Student: Which surface of the target does the binder cover?

Tutor: The antibody Fv is modelled against the C-terminal helices and tail of an archaeal nascent polypeptide-associated complex protein. None of these binders was made or assayed; structures and binding effects alike are predictions.

Student: The target sequence is: MMPGIDPKKMQALMKQMGIKQEEIDAIRVIIEKEDENIVIENPSVIKVNMSGSESWQITGDSKIEEKGISTEDISIVMEKTGVSEGEARKALEDSKGDLSEAIMGLSEE

The starting Fv is: VH: QVQLVQSGAEVKKPGASVKVSCKAFGYTFTSHRIHWVRQAPGQGLEWVGWINPKNGGTNYAQKFQGRVTMTRDTSISTAYMELSRLRSDDTAVYYCAREHKPFGGLDIWGQGTMVTVSS VL: DIQMTQSPSSVSASVGDRVTIACRASESIRLFLNWYQQRPGKAPQLLIYAANRLQSGVPSRFSGSGSGTDFTLTINSLQPEDFATYYCQQSLKLPLTFGGGTKLEIK

Here is the predicted structure of the unmutated complex.
């Protein structure tokens, strides 16, 4: 929004052009790809409706997550083995998501 | 030889407290959580809680919150469970058991301590 | 709390028989399922951990299977010392919970 523009006037102009905007209060956005996910935590999400055509504007820092490795599994590995989040994630990645194998690999006696 | 040895049987009146001991032999006492599990006569197994001997941290089943206290003395490798305000339905054998990491099985059990609560 | 249901509650069998005992969890416990044997008047003893891994010193006639919610303990070629009560127990979440037990009696 440009400085010095009346918010009421701006809203009226958008209505006249048939543009509707809604801010979505989202915790995260996940874009699922075939072999990985793109995750945006604490995103800014704006739904834009232009004369019945919907689009989504998403802003925020993204990261790549491998499919099949969940935050729940990472937490389980951390609790059962006492390792850090990074160590738990790497063990799960190395085991291709196999929880039992990840835990066994970290717990060798 | 790894083992847990518990204190002897106790007979208590309702309203009293009991403190059961569990002494560890043959392993590093602070490296494994100690669980307490009870079994009423003719009944199944019921989890009471655990203690982490390294830091003294505990977790109790909701049923026992406010009546159970678990402690340990690392200098003598001994865990304790104290149950207060005893009732007749607290009559049971109380076991201590060692948690085996990483999968949480209870791999070593004490012999059990019979606690009888009667008038 | 995760409820553990065992079946049957009792079974009568002969030496040499094959016996199976079922355990069901009210929600997924992944592989965090343990099996115990309790002989009359004795403390329980760990047989199987992580659903299918034999504890050290346990005879190979014992085996475990399953994951998620449905688990099975199998005893091949039943021996006289196997007449006991068997418990399953989940170790994924606190409070730890046990099945109701299965009493294995000699026929």
């Amino acid at each position: 929004m440009m400085p010095g523009i009346d918010p009421k006037k701006m809203q009226a102009l958008m209505k006249q052009m048939g543009i509707k905007q809604e801010e979505i209060d989202a915790i995260r956005v996940i874009i699922e790809k075939e072999d990985e996910n793109i995750v945006i935590e604490n995103p800014s999400v704006i739904k834009v409706n232009m004369s019945g055509s919907e689009s989504w504007q998403i802003t925020g820092d993204s990261k790549i997550e491998e499919k099949g490795i969940s935050t729940e599994d990472i937490s389980i590995v951390m609790e059962k083995t006492g390792v850090s989040e990074g160590e738990a994630r790497k063990a799960l990645e190395d085991s291709k998501g196999d929880l039992s194998e990840a835990i066994m690999g970290l717990s060798e006696e | 030889q790894v083992q847990l040895v518990q204190s002897g049987a106790e007979v208590k009146k309702p309203g009293a407290s009991v403190k059961v001991s569990c002494k560890a032999f043959g392993y590093t006492f602070t490296s494994h959580r100690i669980h307490w599990v009870r079994q009423a006569p003719g009944q199944g197994l019921e989890w009471v809680g655990w203690i982490n001997p390294k830091n003294g941290g505990t977790n109790y089943a909701q049923k026992f919150q406010g009546r159970v206290t678990m402690t340990r003395d690392t200098s003598i490798s001994t865990a304790y469970m104290e149950l207060s305000r005893l009732r007749s339905d607290d009559t049971a054998v109380y076991y201590c058991a060692r948690e085996h990491k990483p999968f949480g099985g209870l791999d070593i059990w004490g012999q059990g301590t019979m606690v009888t609560v009667s008038s | 709390d995760i409820q553990m249901t065992q079946s049957p509650s009792s079974v009568s069998a002969s030496v040499g028989d094959r016996v199976t005992i079922a355990c069901r969890a009210s929600e997924s416990i992944r592989l965090f399922l343990n099996w115990y044997q309790q002989r009359p008047g004795k403390a329980p003893q760990l047989l199987i951990y992580a659903a299918n891994r034999l504890q050290s010193g346990v005879p190979s006639r014992f085996s475990g299977s399953g994951s998620g919610t449905d688990f099975t303990l199998t005893i091949n070629s039943l021996q006289p010392e196997d007449f006991a009560t068997y418990y399953c127990q989940q170790s994924l979440k606190l409070p730890l919970t046990f099945g109701g037990g299965t009493k294995l009696e000699i026929k």

Numbering is sequential along each chain, with HC and LC marking the binder's heavy and light chains. What comes of isoleucine in place of HC Phe103 and lysine in place of LC Arg53?

Tutor: Predicted affinity is about the same. Neither design has a reliable pose to interpret, and the start remains the running best.

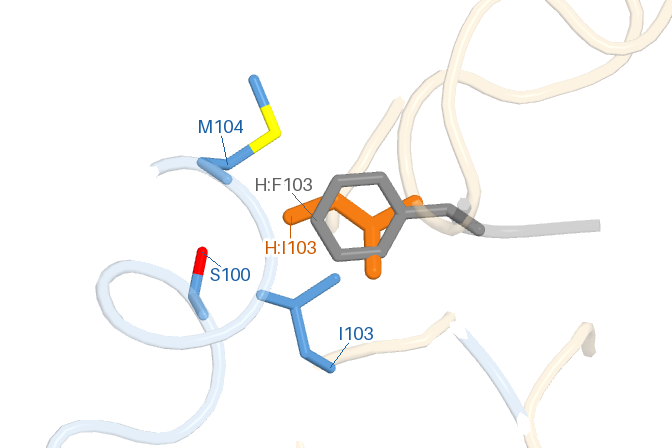
Isoleucine (orange) replaces HC Phe103 (gray) beside target Ser100, Ile103 and Met104 (blue). These views use one predicted model apiece and draw its polar contacts as dashes; the text counts only contacts that most of the models share.

Student: And tyrosine in place of HC His100, with serine in place of HC Pro102?

Tutor: Predicted affinity is higher, and both mutations carry forward. A credible pose emerges, with HC Ser102 touching target Lys80 and hydrogen-bonding to its backbone. The tyrosine makes no consistent contact, but neither mutation can be credited alone.

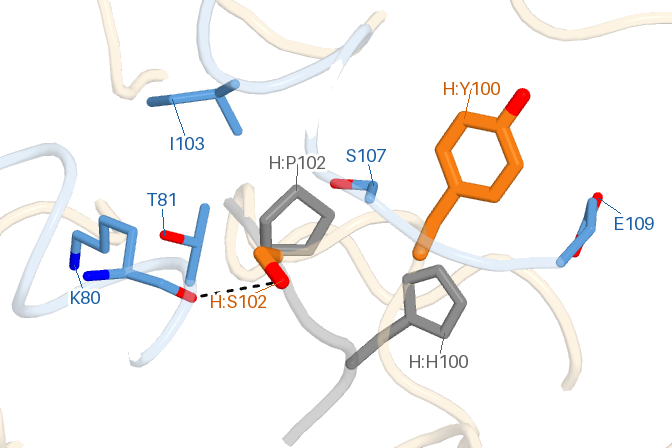
Tyrosine and serine replace HC His100 and Pro102, with target Lys80, Thr81 and Ser107 shown.

Student: What about phenylalanine in place of LC Leu31?

Tutor: This candidate has much higher predicted affinity and becomes the running best. Both side chains rest against target Leu99 and Ser100, but the ring may cover them more fully. LC Arg53 also gains contact with target Met104.

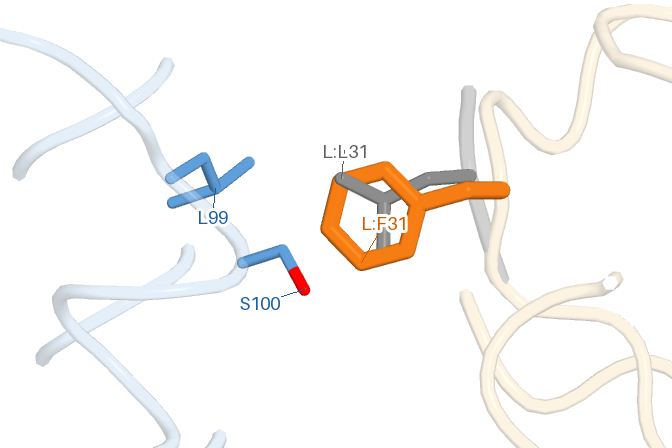
Phenylalanine replaces LC Leu31 beside target Leu99 and Ser100.

Student: Glycine in place of LC Ser91, plus lysine in place of LC Leu92?

Tutor: Predicted affinity hardly moves, so neither is kept. Both positions still hydrogen-bond to target Lys80 through their backbones, which may explain the tolerance.

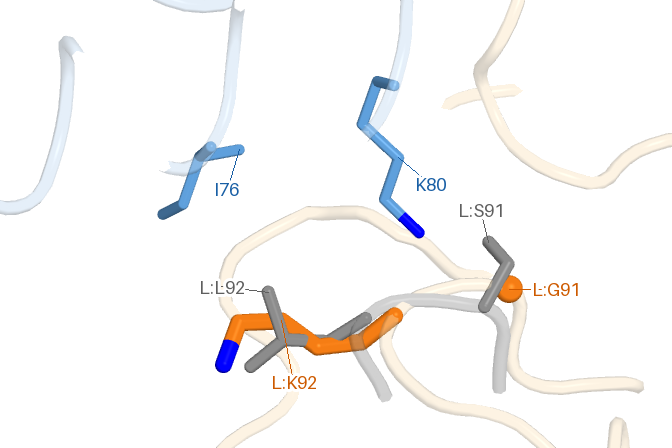
Glycine and lysine replace LC Ser91 and Leu92 near target Ile76 and Lys80.

Student: And tyrosine in place of LC Leu92?

Tutor: Predicted affinity is level, and leucine stays. The backbone bond persists and tyrosine adds a hydrogen bond to target Glu72, perhaps worth little in competition with water.

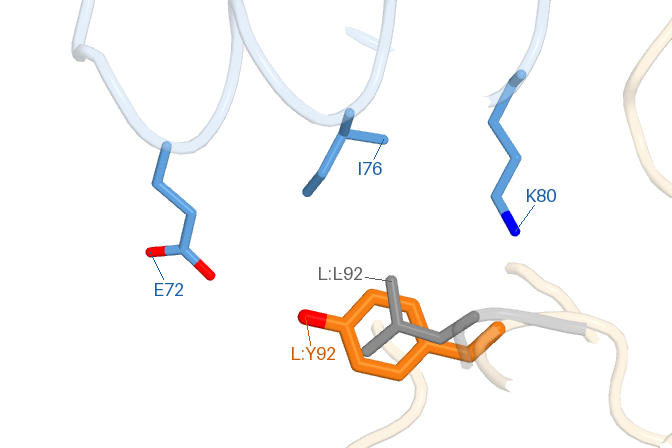
Tyrosine replaces LC Leu92 near target Glu72, Ile76 and Lys80.

Student: How about phenylalanine in place of HC Lys101 and alanine in place of LC Arg30?

Tutor: Predicted affinity is far lower, with no dependable pose. The lysine lay against target Met104 and Ser107, and the arginine formed a salt bridge with target Asp73. Either loss could matter.

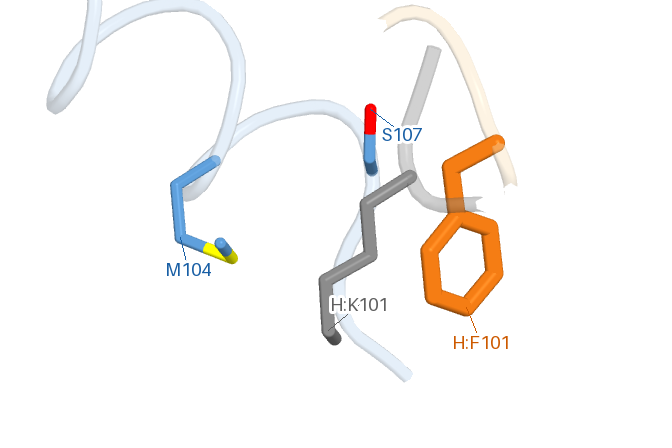
Phenylalanine replaces HC Lys101 near target Met104 and Ser107.

Student: Threonine in place of LC Arg30, with isoleucine in place of LC Ser91?

Tutor: The pair gives much lower predicted affinity and an uncertain pose. Threonine cannot form the salt bridge, and branched isoleucine might disturb the backbone bond to target Lys80.

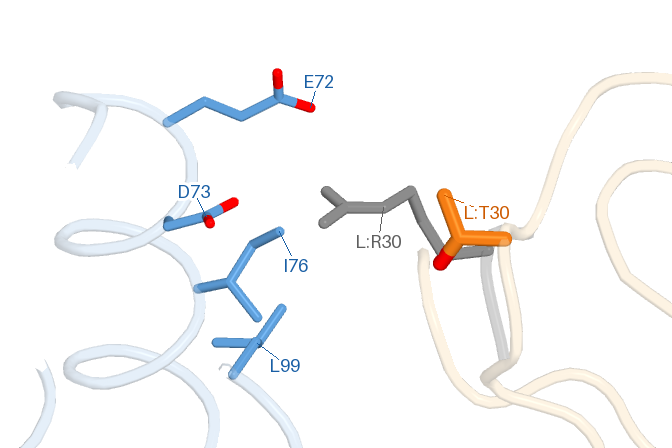
Threonine replaces LC Arg30, overlaid on the earlier pose near target Glu72 and Asp73.

Student: What does leucine in place of HC Phe103 do?

Tutor: Predicted affinity is higher, making this the running best. Leucine keeps the contacts with target Ile103 and Met104 but leaves Ser100. HC Thr28 and Ser31 gain hydrogen bonds to target Glu109 and Glu108 respectively, while HC Ser102 loses its bond to target Lys80. The smaller side chain may let the heavy chain settle toward the acidic tail.

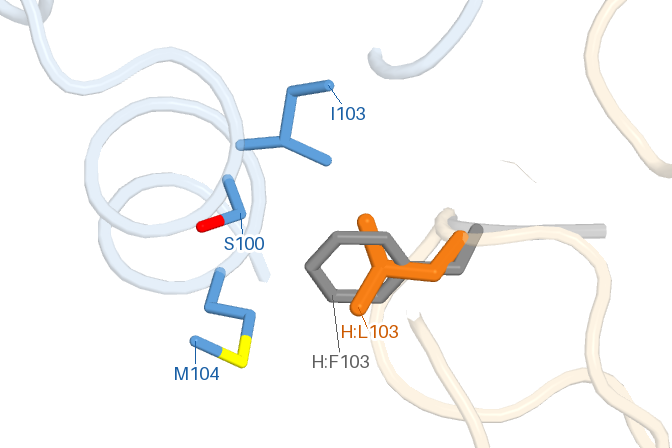
Leucine replaces HC Phe103 beside target Ser100, Ile103 and Met104.

Student: Histidine in place of HC Lys101, and proline in place of LC Phe31?

Tutor: Predicted affinity is far lower, and no clear pose remains. The lysine reached target Met104, Ser107 and the Glu109 backbone, while the ring covered target Leu99 and Ser100. Histidine may lack the reach, or proline may distort its loop.

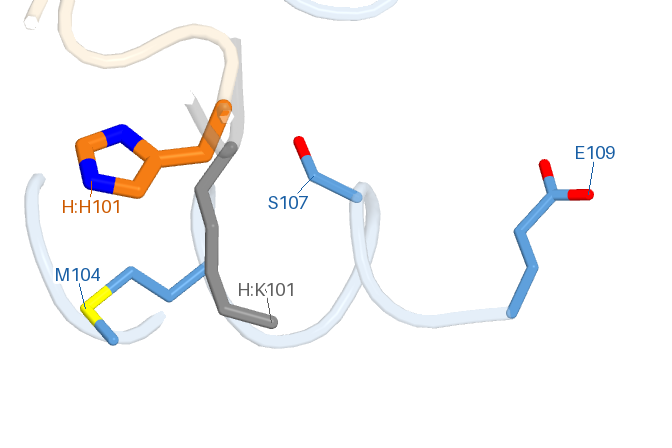
Histidine replaces HC Lys101 near target Met104, Ser107 and Glu109.

Student: And threonine in place of HC Ser102?

Tutor: That leaves predicted affinity lower, so serine stays. Both hydrogen-bond to target Ser107, and the contacts do not explain the drop.

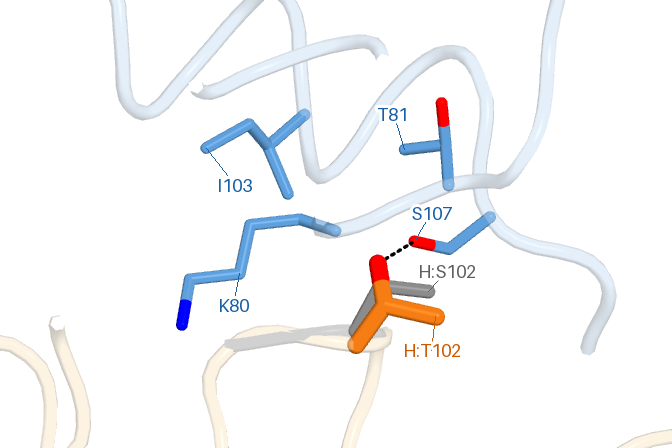
Threonine replaces HC Ser102 near target Lys80, Thr81 and Ser107.

Student: What about arginine in place of both HC Ser102 and LC Tyr49?

Tutor: Predicted affinity is much lower. HC Arg102 trades the hydrogen bond to target Ser107 for one to the Lys80 backbone, and HC Thr28 and Ser31 lose their bonds to the tail. LC position 49, in the framework, only grazes target Met104 either way. Together with the threonine result, this suggests limited room at HC 102, though either arginine could contribute.

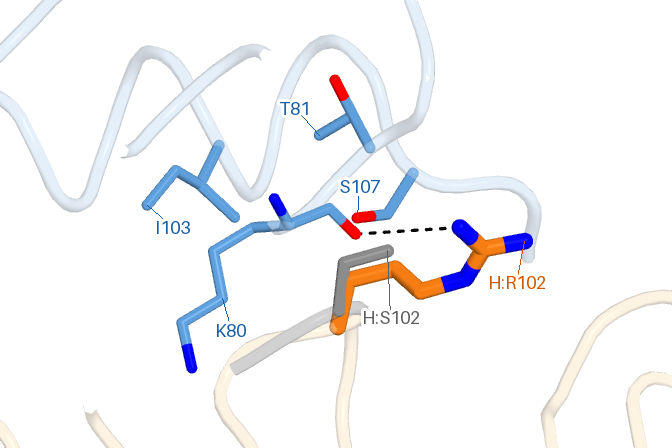
Arginine replaces HC Ser102 near target Lys80, Thr81 and Ser107.

Student: Tryptophan in place of LC Phe32?

Tutor: This single mutation sends predicted affinity far lower. Either ring sits against target Ile76, Lys80, Leu99 and Ile103, but LC Arg30 loses a salt bridge to target Glu72. The larger ring probably shifts a snug fit.

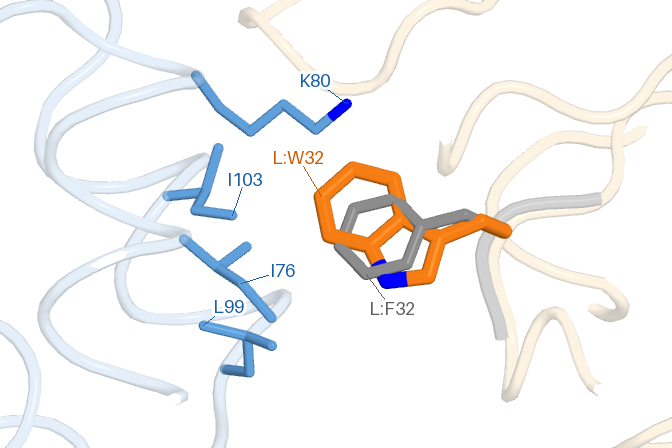
Tryptophan replaces LC Phe32 among target Ile76, Lys80, Leu99 and Ile103.

Student: And lysine in place of LC Arg53, by itself?

Tutor: Predicted affinity is essentially unchanged, and arginine stays. It hydrogen-bonds to target Ser100 and pairs with Glu101, whereas lysine merely brushes them, so those direct bonds seem dispensable.

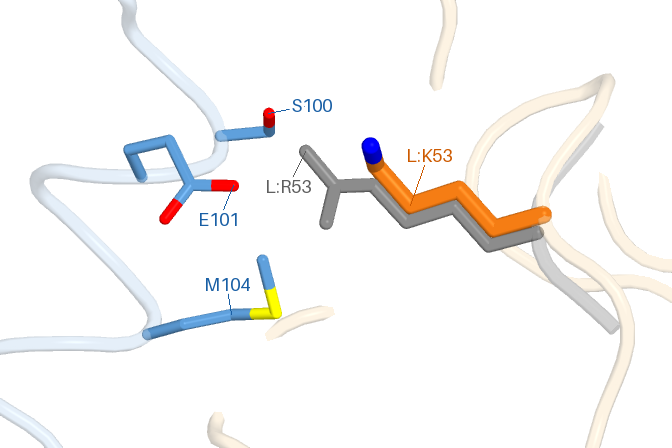
Lysine replaces LC Arg53 near target Ser100, Glu101 and Met104.

Student: Tyrosine in place of HC Thr28, with valine in place of LC Phe32?

Tutor: Much lower predicted affinity follows, without a trustworthy pose. Threonine's hydrogen bonds to target Glu109 may be missed, or valine may be too small to span the patch the ring covered.

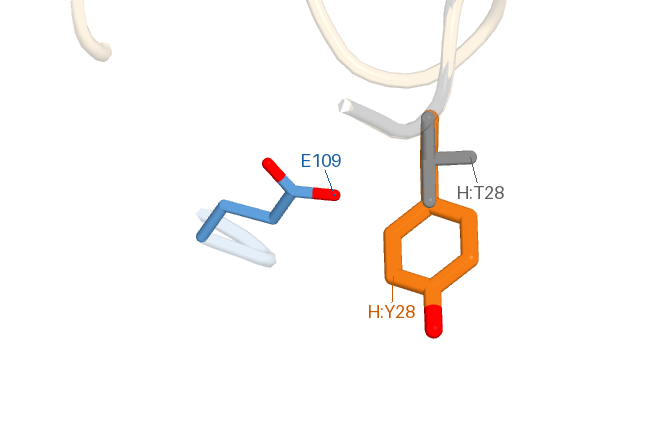
Tyrosine replaces HC Thr28, overlaid on the earlier pose near target Glu109.

Student: What of glutamate in place of LC Leu92?

Tutor: Predicted affinity is far lower, and the pose becomes uncertain. Leucine bonded to target Lys80 through its backbone, and earlier candidates tolerated lysine and tyrosine here. Negative charge is the likely problem, with target Glu72 nearby.

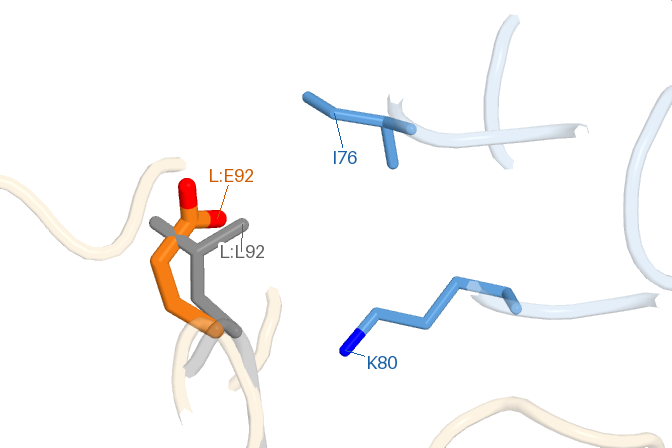
Glutamate replaces LC Leu92, overlaid on the earlier pose near target Ile76 and Lys80.

Student: Proline in place of HC Tyr27, and glycine in place of LC Arg30?

Tutor: This candidate's predicted affinity is much lower, and it docks differently. The salt bridges to target Glu72 and Asp73 vanish, and HC position 27 skims target Glu34 instead of Glu109. Either mutation might also reshape its loop.

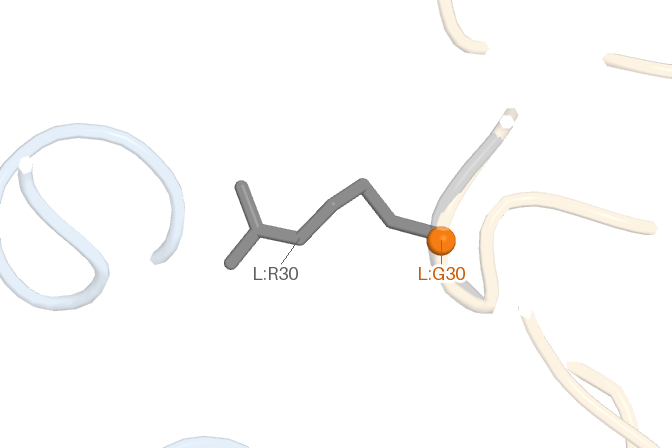
Glycine replaces LC Arg30, with the old binder overlaid on the new pose and no target residue close enough to draw.

Student: And alanine in place of HC His32?

Tutor: Predicted affinity holds steady, and histidine is retained. Alanine loses the hydrogen bond to target Glu109, and HC Ser31 loses its bond to target Glu108, so neither appears essential.

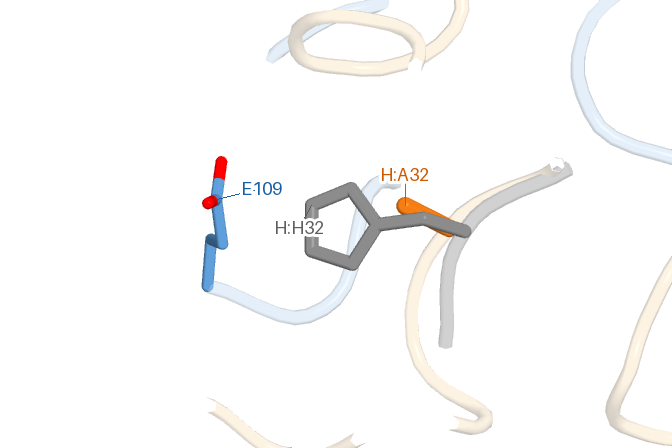
Alanine replaces HC His32 near target Glu109.

Student: Phenylalanine in place of HC Leu103, with tyrosine in place of LC Arg53?

Tutor: Predicted affinity is far lower. Phenylalanine regains target Ser100 while HC Thr28 and Ser31 lose their tail bonds, reversing the earlier gain. Tyrosine scarcely reaches target Ser100 and cannot form the Glu101 salt bridge. Since lysine was tolerated, any added cost may reflect lost charge or the ring's bulk.

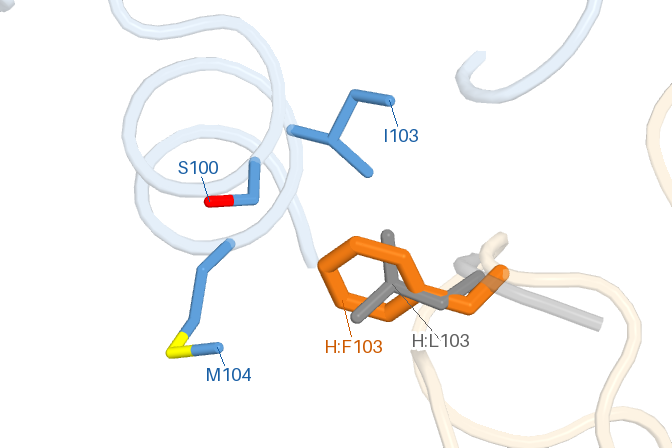
Phenylalanine replaces HC Leu103 beside target Ser100, Ile103 and Met104.

Student: Which design is best overall?

Tutor: The one carrying HC Tyr100, Ser102 and Leu103 with LC Phe31. Its predicted affinity is far higher than the start's, and its modelled interface is moderately confident.

Its sequence is: VH: QVQLVQSGAEVKKPGASVKVSCKAFGYTFTSHRIHWVRQAPGQGLEWVGWINPKNGGTNYAQKFQGRVTMTRDTSISTAYMELSRLRSDDTAVYYCAREYKSLGGLDIWGQGTMVTVSS VL: DIQMTQSPSSVSASVGDRVTIACRASESIRFFLNWYQQRPGKAPQLLIYAANRLQSGVPSRFSGSGSGTDFTLTINSLQPEDFATYYCQQSLKLPLTFGGGTKLEIK

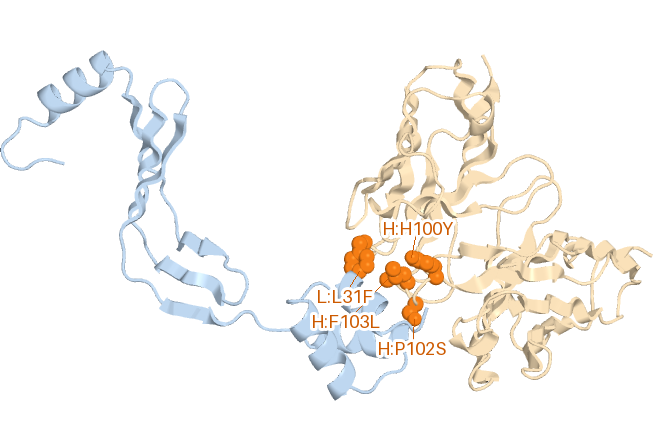
The final complex shows the target in pale blue and the binder in pale orange, with mutated side chains as orange spheres.

Student: So what does this target want from a binder?

Tutor: The predictions favor a closely sized hydrophobic centre: LC Phe31 and Phe32 and HC Leu103 over target Ile76, Leu99, Ile103 and Met104. They favor small, polar serine at HC 102, while the backbones of LC 91 and 92 hold target Lys80. Positive side chains appear to suit the acidic edges, with LC Arg30 at target Glu72 and Asp73 and HC Lys101 toward the tail, although neither was mutated alone. The predictions argue against tryptophan at LC 32, extra bulk at HC 102 or 103, and negative charge at LC 92.